# Nanobody variants against deoxycytidine triphosphate deaminase

The target, deoxycytidine triphosphate deaminase from leotiomyceta (possibly a single domain): MTLPGHALVSRKIINGLVSPSLQVQLFGVDLTLERVLTWTSAGTVDLDNSPPPTNLPPGSYLVEFNETVSVPLDVMGQLFVRSSLFRSGALLSAGVMDAGYTGAVGAMLQVVNPAGLRVYWEARLGQFVFHQMSEPVEGYDGVYQGSTRVG

The starting nanobody, numbered sequentially rather than by an antibody scheme: QVQLVETGGGLVQAGGSLRLSCVASGGTFRIRKMGWFRQAPGKERDFVAGIFWSDGSTYYQDSVKGRFTISRDNAKNTVYLQMNSLKPEDTAVYYCKARVEDINDPNDRYDVWGRGTLVTVSS

Modelled complex:
């Protein structure tokens, strides 16, 4: 059972929205861009030389969102690219949002448009959708629990 | 309740300079980032420049790059905007914005806006 967007906010599953009236959708909540990071070595994210809020050249980026999550033990989440983003020639990829995870949220942004991707301060890149599971699980206990940053 | 107070606005001739300041105070908070926005008469509020508190990295709108510089003083919870080579089209009310979090609950993140300071650039 997919949770409606307003329930994600009222149950405090997604926190720290920038503009609830713009971000709360019928079936999910849009996430807003906080920071863009680039890789300078294998498996290590360099600290931010964030591009200006105008244009990202083609390439792969790690993005951090303004919002955080606190996921119940009976809920799991998925991040989907917004249609305006894929219509602009960019992809957004993320892992499953684990039940029991609390902390920062990130994704990989792939700019495949050869002209690049124009992004703005707090741009809405993706929509989080959460699903009620048939039963609770033990929950996430990995190394990222409680993180305030992705990179 | 965190409050932002802007200062430094005024009237300046084209080609001139101004320095805006914004002080965050009140309550128990940690700053994640601060920035400047501006609103010209009849227009929507537009982003100007931002700075991340953790490492001081900066972002600029293309129209102000090379002319404006954002900087910070961590100890004073203060952000600055040095505006050089001002043009009449820079005329606007300039607003400070901070993204903050509660020291005791990092999931409690929110935006705070200042009341704004008027910058008028005469031709």
């Amino acid at each position: 059972m997919t949770l409606p967007g307003h329930a994600l906010v009222s149950r405090k599953i997604i926190n720290g929205l920038v503009s609830p009236s713009l971000q709360v959708q019928l079936f999910g909540v849009d996430l807003t861009l906080e920071r863009v990071l680039t890789w300078t070595s294998a498996g290590t994210v360099d600290l931010d030389n964030s591009p200006p809020p105008t244009n990202l050249p083609p390439g792969s980026y790690l993005v951090e969102f303004n919002e955080t999550v606190s996921v119940p033990l009976d809920v799991m989440g998925q991040l989907f690219v917004r249609s305006s983003l894929f219509r602009s020639g960019a992809l957004l990829s993320a892992g499953v949002m684990d039940a029991g995870y609390t902390g920062a949220v990130g994704a990989m942004l792939q700019v495949v448009n050869p002209a690049g991707l124009r992004v703005y301060w707090e741009a809405r890149l993706g929509q989080f959708v959460f699903h009620q599971m048939s039963e609770p699980v033990e929950g996430y206990d990995g190394v990222y629990q409680g993180s305030t940053r992705v990179g | 309740q965190v409050q932002l107070v802007e200062t430094g606005g005024g009237l300046v001739q084209a080609g001139g300079s101004l320095r805006l300041s914004c002080v965050a105070s009140g309550g128990t908070f940690r700053i994640r980032k601060m920035g400047w926005f501006r609103q010209a008469p009849g227009k929507e509020r537009d982003f100007v420049a931002g700075i991340f508190w953790s490492d001081g990295s900066t972002y600029y709108q293309d129209s102000v790059k090379g002319r404006f510089t954002i900087s910070r003083d961590n100890a004073k919870n203060t952000v600055y905007l040095q505006m050089n080579s001002l043009k009449p089209e820079d005329t606007a009310v300039y607003y400070c914005k901070a993204r903050v979090e509660d020291i005791n609950d990092p999931n409690d993140r929110y935006d705070v806006w200042g009341r704004g300071t008027l910058v008028t650039v005469s031709s």

All structures and changes in binding described here come from computation, not experiment.

## 1. D111K

The binder's Asp111, in CDR3, lies near the target's Glu122, another negative charge. What happens when it becomes lysine?

The predicted effect is strongly negative. Although opposite charges should attract, the variant cannot be placed on the target with confidence, so there are no reliable contacts to explain the result.

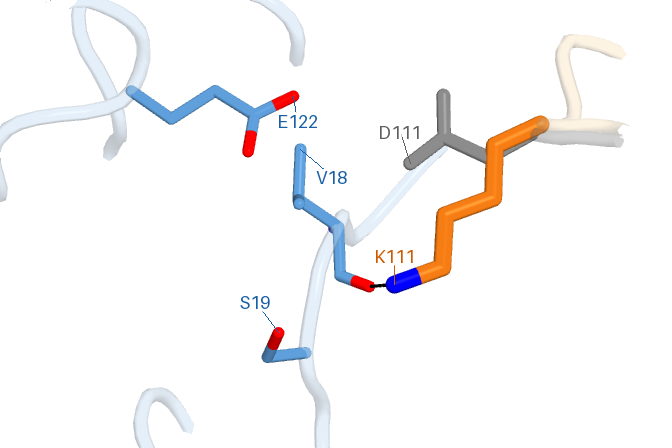
D111K near target Val18, Ser19 and Glu122, with the old side chain gray, the new one orange and target residues blue. Each close-up shows one of several predicted models, with close polar atoms joined by dashes; only those that persist from model to model count as bonds in the text.

## 2. F52Y

In CDR2, Phe52 rests against target Glu34 and Arg35. How does tyrosine compare?

It ranks lower. Tyr52 keeps both neighbors and hydrogen-bonds to the Glu34 backbone, but binder Ser57 loses its bond to target Arg35. The added hydroxyl may be awkward to accommodate.

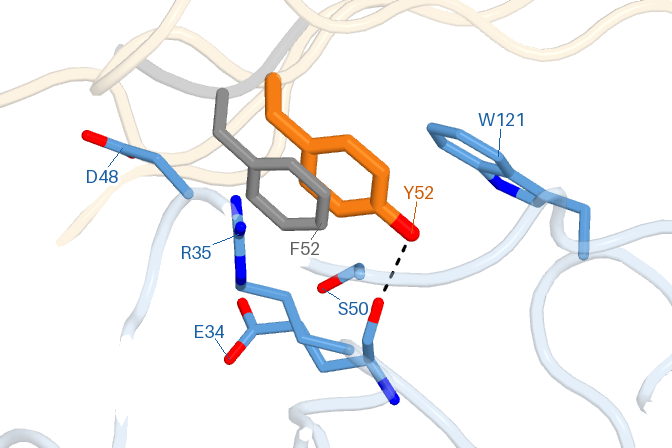
F52Y with target Glu34, Arg35 and Trp121.

## 3. R32W

Arg32, in CDR1, forms a salt bridge with target Glu34 and a hydrogen bond to the target's Thr148 backbone. What does tryptophan do here?

It is expected to hurt badly. Trp32 hydrogen-bonds to Glu34 and lies against it and target Arg149, while binder Ser54, Ser57 and Arg109 lose hydrogen bonds. A neutral ring probably cannot replace the charge pairing.

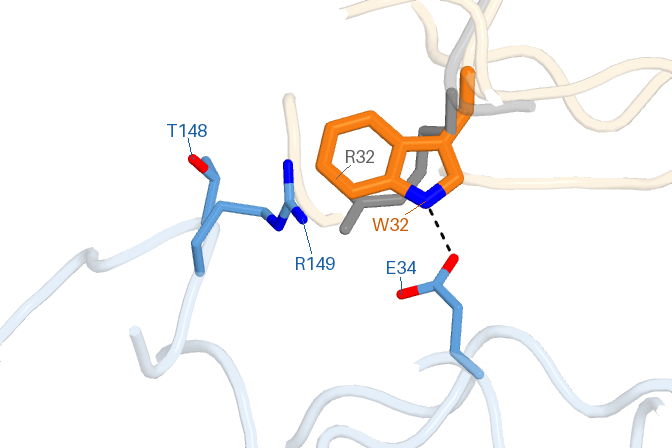
R32W with target Glu34, Thr148 and Arg149.

## 4. Y59Q

The ring of Tyr59, in CDR2, meets target Pro53 and Trp121. How does glutamine fare?

The replacement is predicted to be harmless, with no clear gain, and is not kept. Gln59 contacts target Pro52 and Trp121, suggesting that a slimmer, polar side chain can cover this surface adequately.

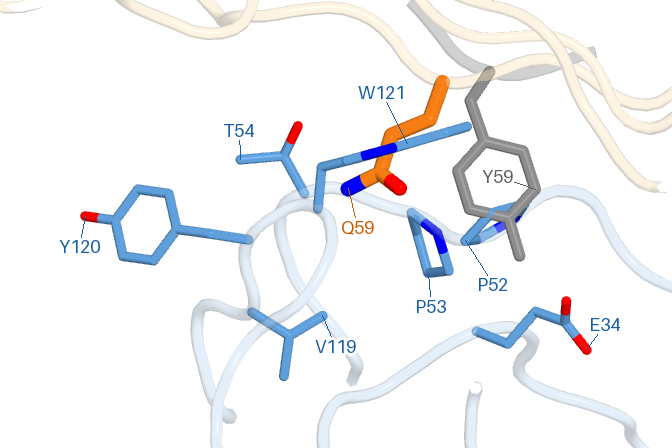
Y59Q with target Pro52, Pro53 and Trp121.

## 5. N107L

Asn107, in CDR3, touches target Thr68 and hydrogen-bonds to it. What follows from a leucine of similar size?

The predicted effect is positive, and this variant becomes the parent. Leu107 bonds to Thr68 through its backbone and nestles among target Thr68, Thr102, Gly103 and Thr148. Threonine methyl groups and an exposed glycine can suit a nonpolar partner, and this broader fit probably outweighs contacts lost by binder Arg32, Phe37 and Ser57.

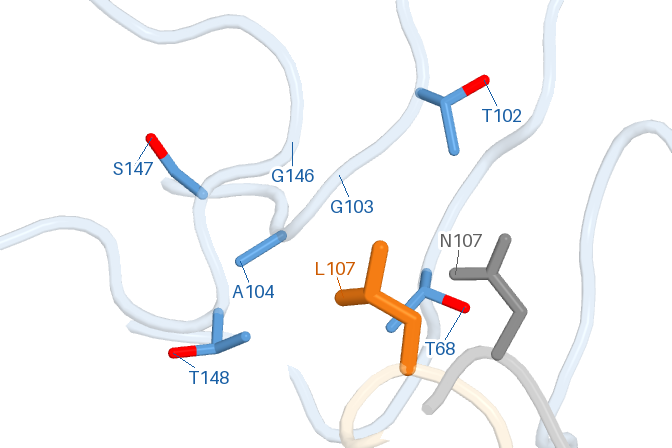
N107L with target Thr68, Thr102, Gly103 and Thr148.

## 6. F52Y

In the N107L parent, Phe52 touches target Glu34, Arg35 and Trp121. What is tyrosine's effect in this setting?

It is predicted to impair binding severely. Tyr52 keeps Glu34 and Trp121 but trades Arg35 for target Pro51 and Pro52. Binder Ser54 and Asp55 also let go of Arg35, and Leu107 loses its backbone bond. Binder Arg32 gains a salt bridge with target Glu64, yet the larger, more polar ring seems to unsettle the fit.

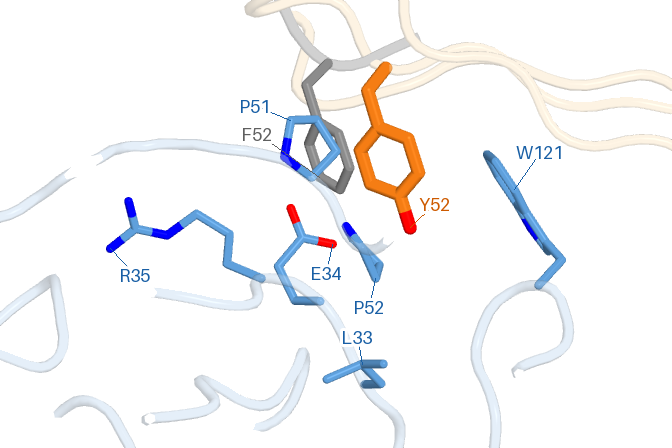
F52Y with target Glu34, Arg35, Pro51, Pro52 and Trp121.

## 7. R99V

From CDR3, Arg99 reaches target Gly16 and Asn66 and hydrogen-bonds to their backbones. How does valine perform?

The variant ranks far lower, and its position on the target is uncertain. A short hydrocarbon side chain cannot make arginine's hydrogen bonds, so an anchor has probably been removed.

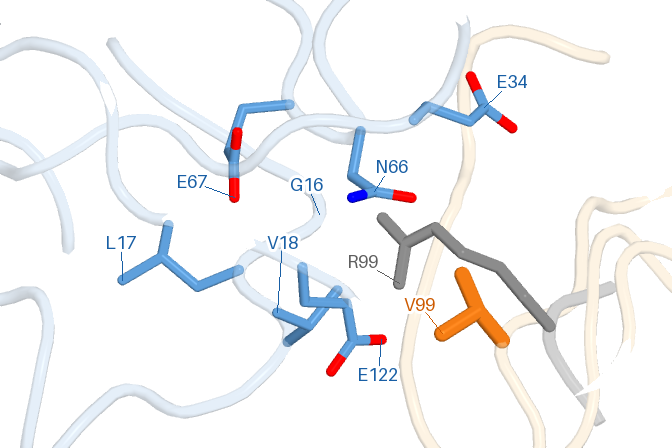
R99V with target Gly16, Leu17, Val18 and Asn66.

## 8. D55Y

Asp55, in CDR2, forms a salt bridge with target Arg35. What comes of replacing it with tyrosine?

The change is predicted to be harmful. Tyr55 hydrogen-bonds to target Arg35 and Arg149, but the salt bridge is gone, as is binder Ser54's bond to Arg35. A small acid may suit these positive neighbors better than a bulky neutral ring.

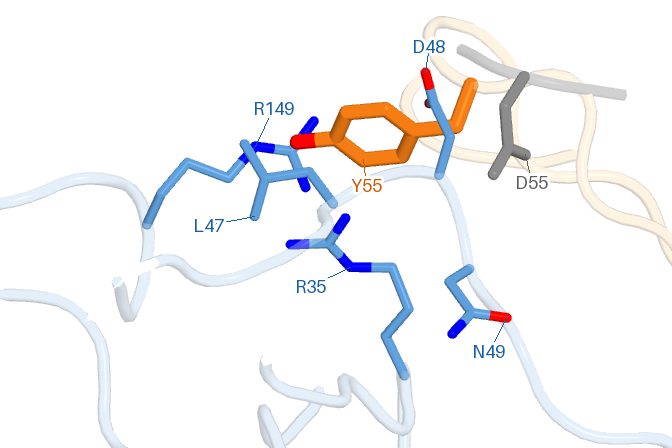
D55Y with target Arg35 and Arg149.

## 9. P106Y

Pro106, in CDR3, sits against target Thr148. Does tyrosine change the outlook?

It is expected to hurt considerably. Tyr106 hydrogen-bonds to the backbones of target Thr102 and Gly146 and spreads over Gly103 and Gly146 through Thr148. However, binder Leu107 loses contact with Thr148. The ring may compete with that leucine, or the loop may need proline's rigidity.

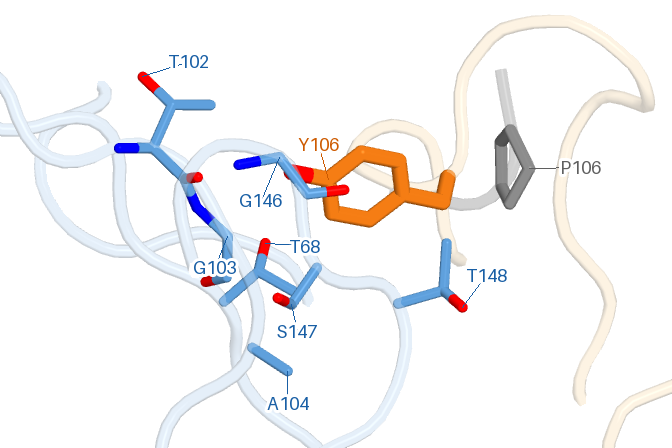
P106Y with target Thr102, Gly103, Gly146, Ser147 and Thr148.

## 10. G50L

Gly50, in CDR2, only grazes target Trp121. What happens with a leucine there?

The predicted effect is large and negative. Leu50 and binder Phe37 now contact Trp121, but binder Phe52 loses it, and binder Lys33 switches its salt bridge from target Glu122 to Glu34. The space above glycine may be what lets the tryptophan settle in.

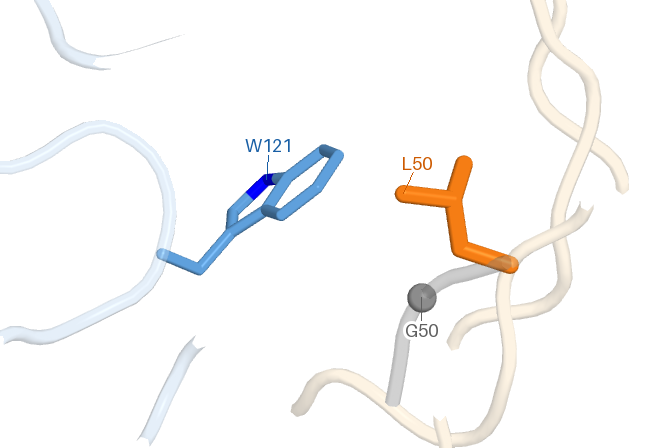
G50L with target Trp121.

## 11. R99Q

The parent's Arg99 bonds to the backbones of target Gly16 and Asn66. How does glutamine, also a hydrogen-bond donor, compare?

It is predicted to impair binding sharply. Gln99 merely brushes target Gly16, Val18, Glu34 and Asn66. Polarity alone seems insufficient without arginine's reach and charged tip.

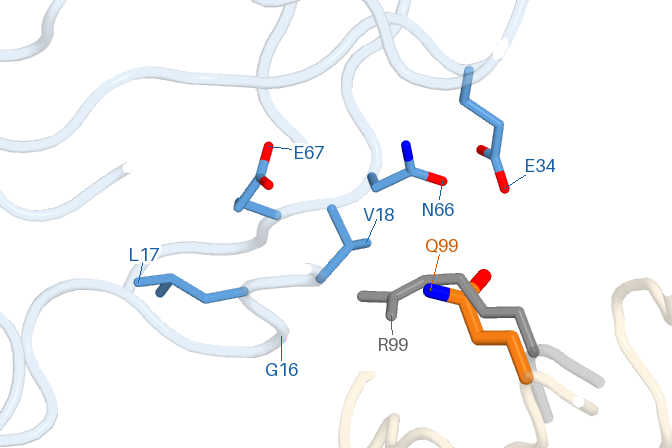
R99Q with target Gly16, Val18, Glu34 and Asn66.

## 12. Y59N

Tyr59 now lies against target Pro52, Pro53 and Trp121. What difference does asparagine make?

The variant ranks about level with the parent, which stays. Asn59 still touches Pro52 and Trp121 and hydrogen-bonds to the Pro52 backbone. As with glutamine, the ring appears dispensable.

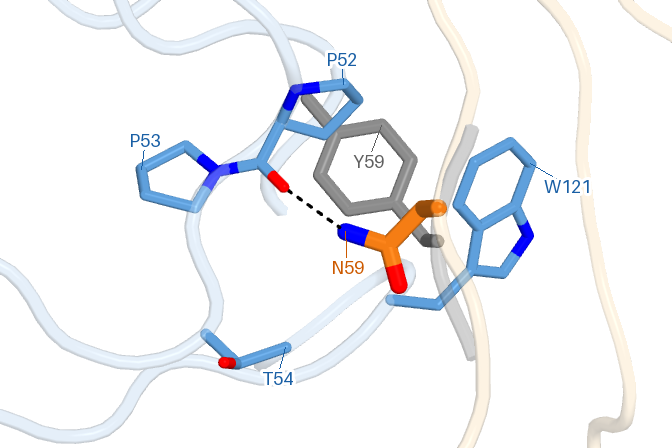
Y59N with target Pro52, Pro53 and Trp121.

## 13. F52L

Phe52 in the parent leans on target Glu34, Arg35 and Trp121. How does leucine fare?

It is expected to help, and F52L/N107L becomes the parent. Leu52 keeps the same neighbors, while binder Tyr59 gains target Val119 and Tyr120. Binder Ser54 and Asp55 lose their bonds to Arg35, so those appear expendable here. Given the tyrosine results, this spot probably prefers a compact nonpolar side chain.

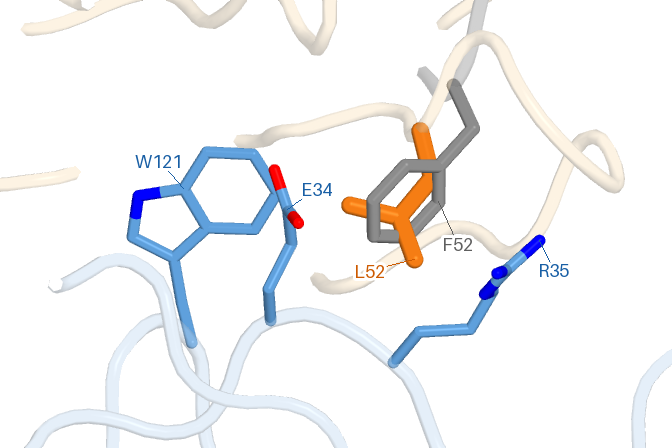
F52L with target Glu34, Arg35 and Trp121.

## 14. R32Y

Arg32 still pairs with target Glu34 but also sits near the positively charged target Arg149. What does tyrosine bring?

This variant ranks much lower. Tyr32 rests against both residues, removing the repulsion along with the salt bridge. As with tryptophan, losing the attraction to Glu34 probably costs more than the ring returns.

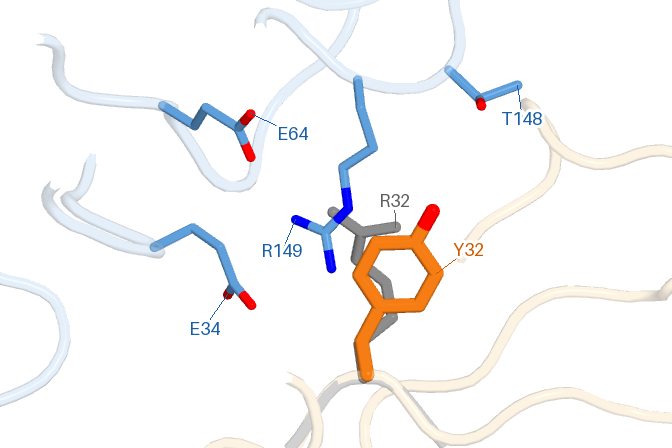
R32Y with target Glu34 and Arg149.

## 15. R99S

Arg99 now hydrogen-bonds to the backbones of target Gly16, Leu17 and Asn66. What is the effect of serine?

It is predicted to be very harmful. Ser99 makes no lasting contact with the target, and a new bond from binder Arg32 to Asn66 does not rescue the variant. Like valine and glutamine, serine apparently cannot reach and hold this stretch of backbone.

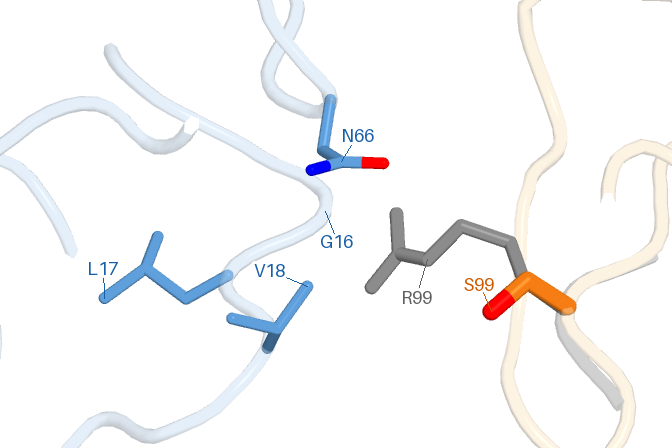
R99S with target Gly16, Leu17 and Asn66.

## What the predictions favor

The best design, F52L/N107L, ranks far above the start and has a confidently modelled interface: QVQLVETGGGLVQAGGSLRLSCVASGGTFRIRKMGWFRQAPGKERDFVAGILWSDGSTYYQDSVKGRFTISRDNAKNTVYLQMNSLKPEDTAVYYCKARVEDINDPLDRYDVWGRGTLVTVSS

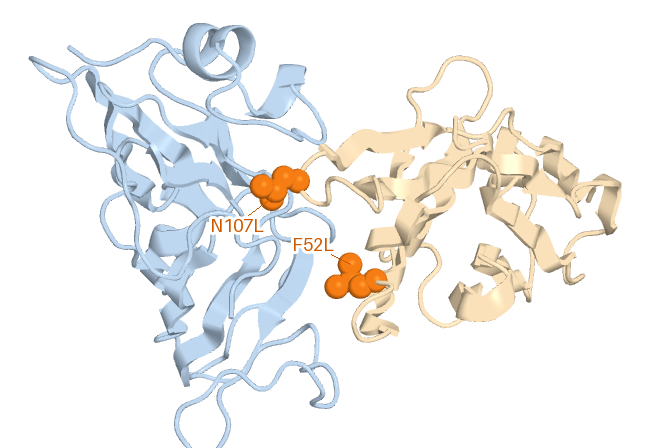
The final complex, with the target pale blue, the binder pale orange and the replaced side chains, Leu52 and Leu107, as orange spheres.

The predictions favor arginine at two binder positions: 32, pairing with target Glu34, and 99, reaching the backbones of target Gly16, Leu17 and Asn66. They favor compact nonpolar leucines at binder position 52, against target Glu34, Arg35 and Trp121, and at 107, among target Thr68, Thr102, Gly103 and Thr148.

Binder Lys33, Phe47 and Tyr59 also surround target Trp121. Position 59 tolerates glutamine or asparagine, while the other two are untested.

The replacements to avoid are large rings at binder positions 32, 55 and 106, tyrosine at 52, leucine in place of Gly50, shorter neutral side chains at 99, and lysine at 111. Several of these add contacts yet rank lower, so the predictions appear to favor a side chain that fits among its neighbors over one that simply touches more of the target.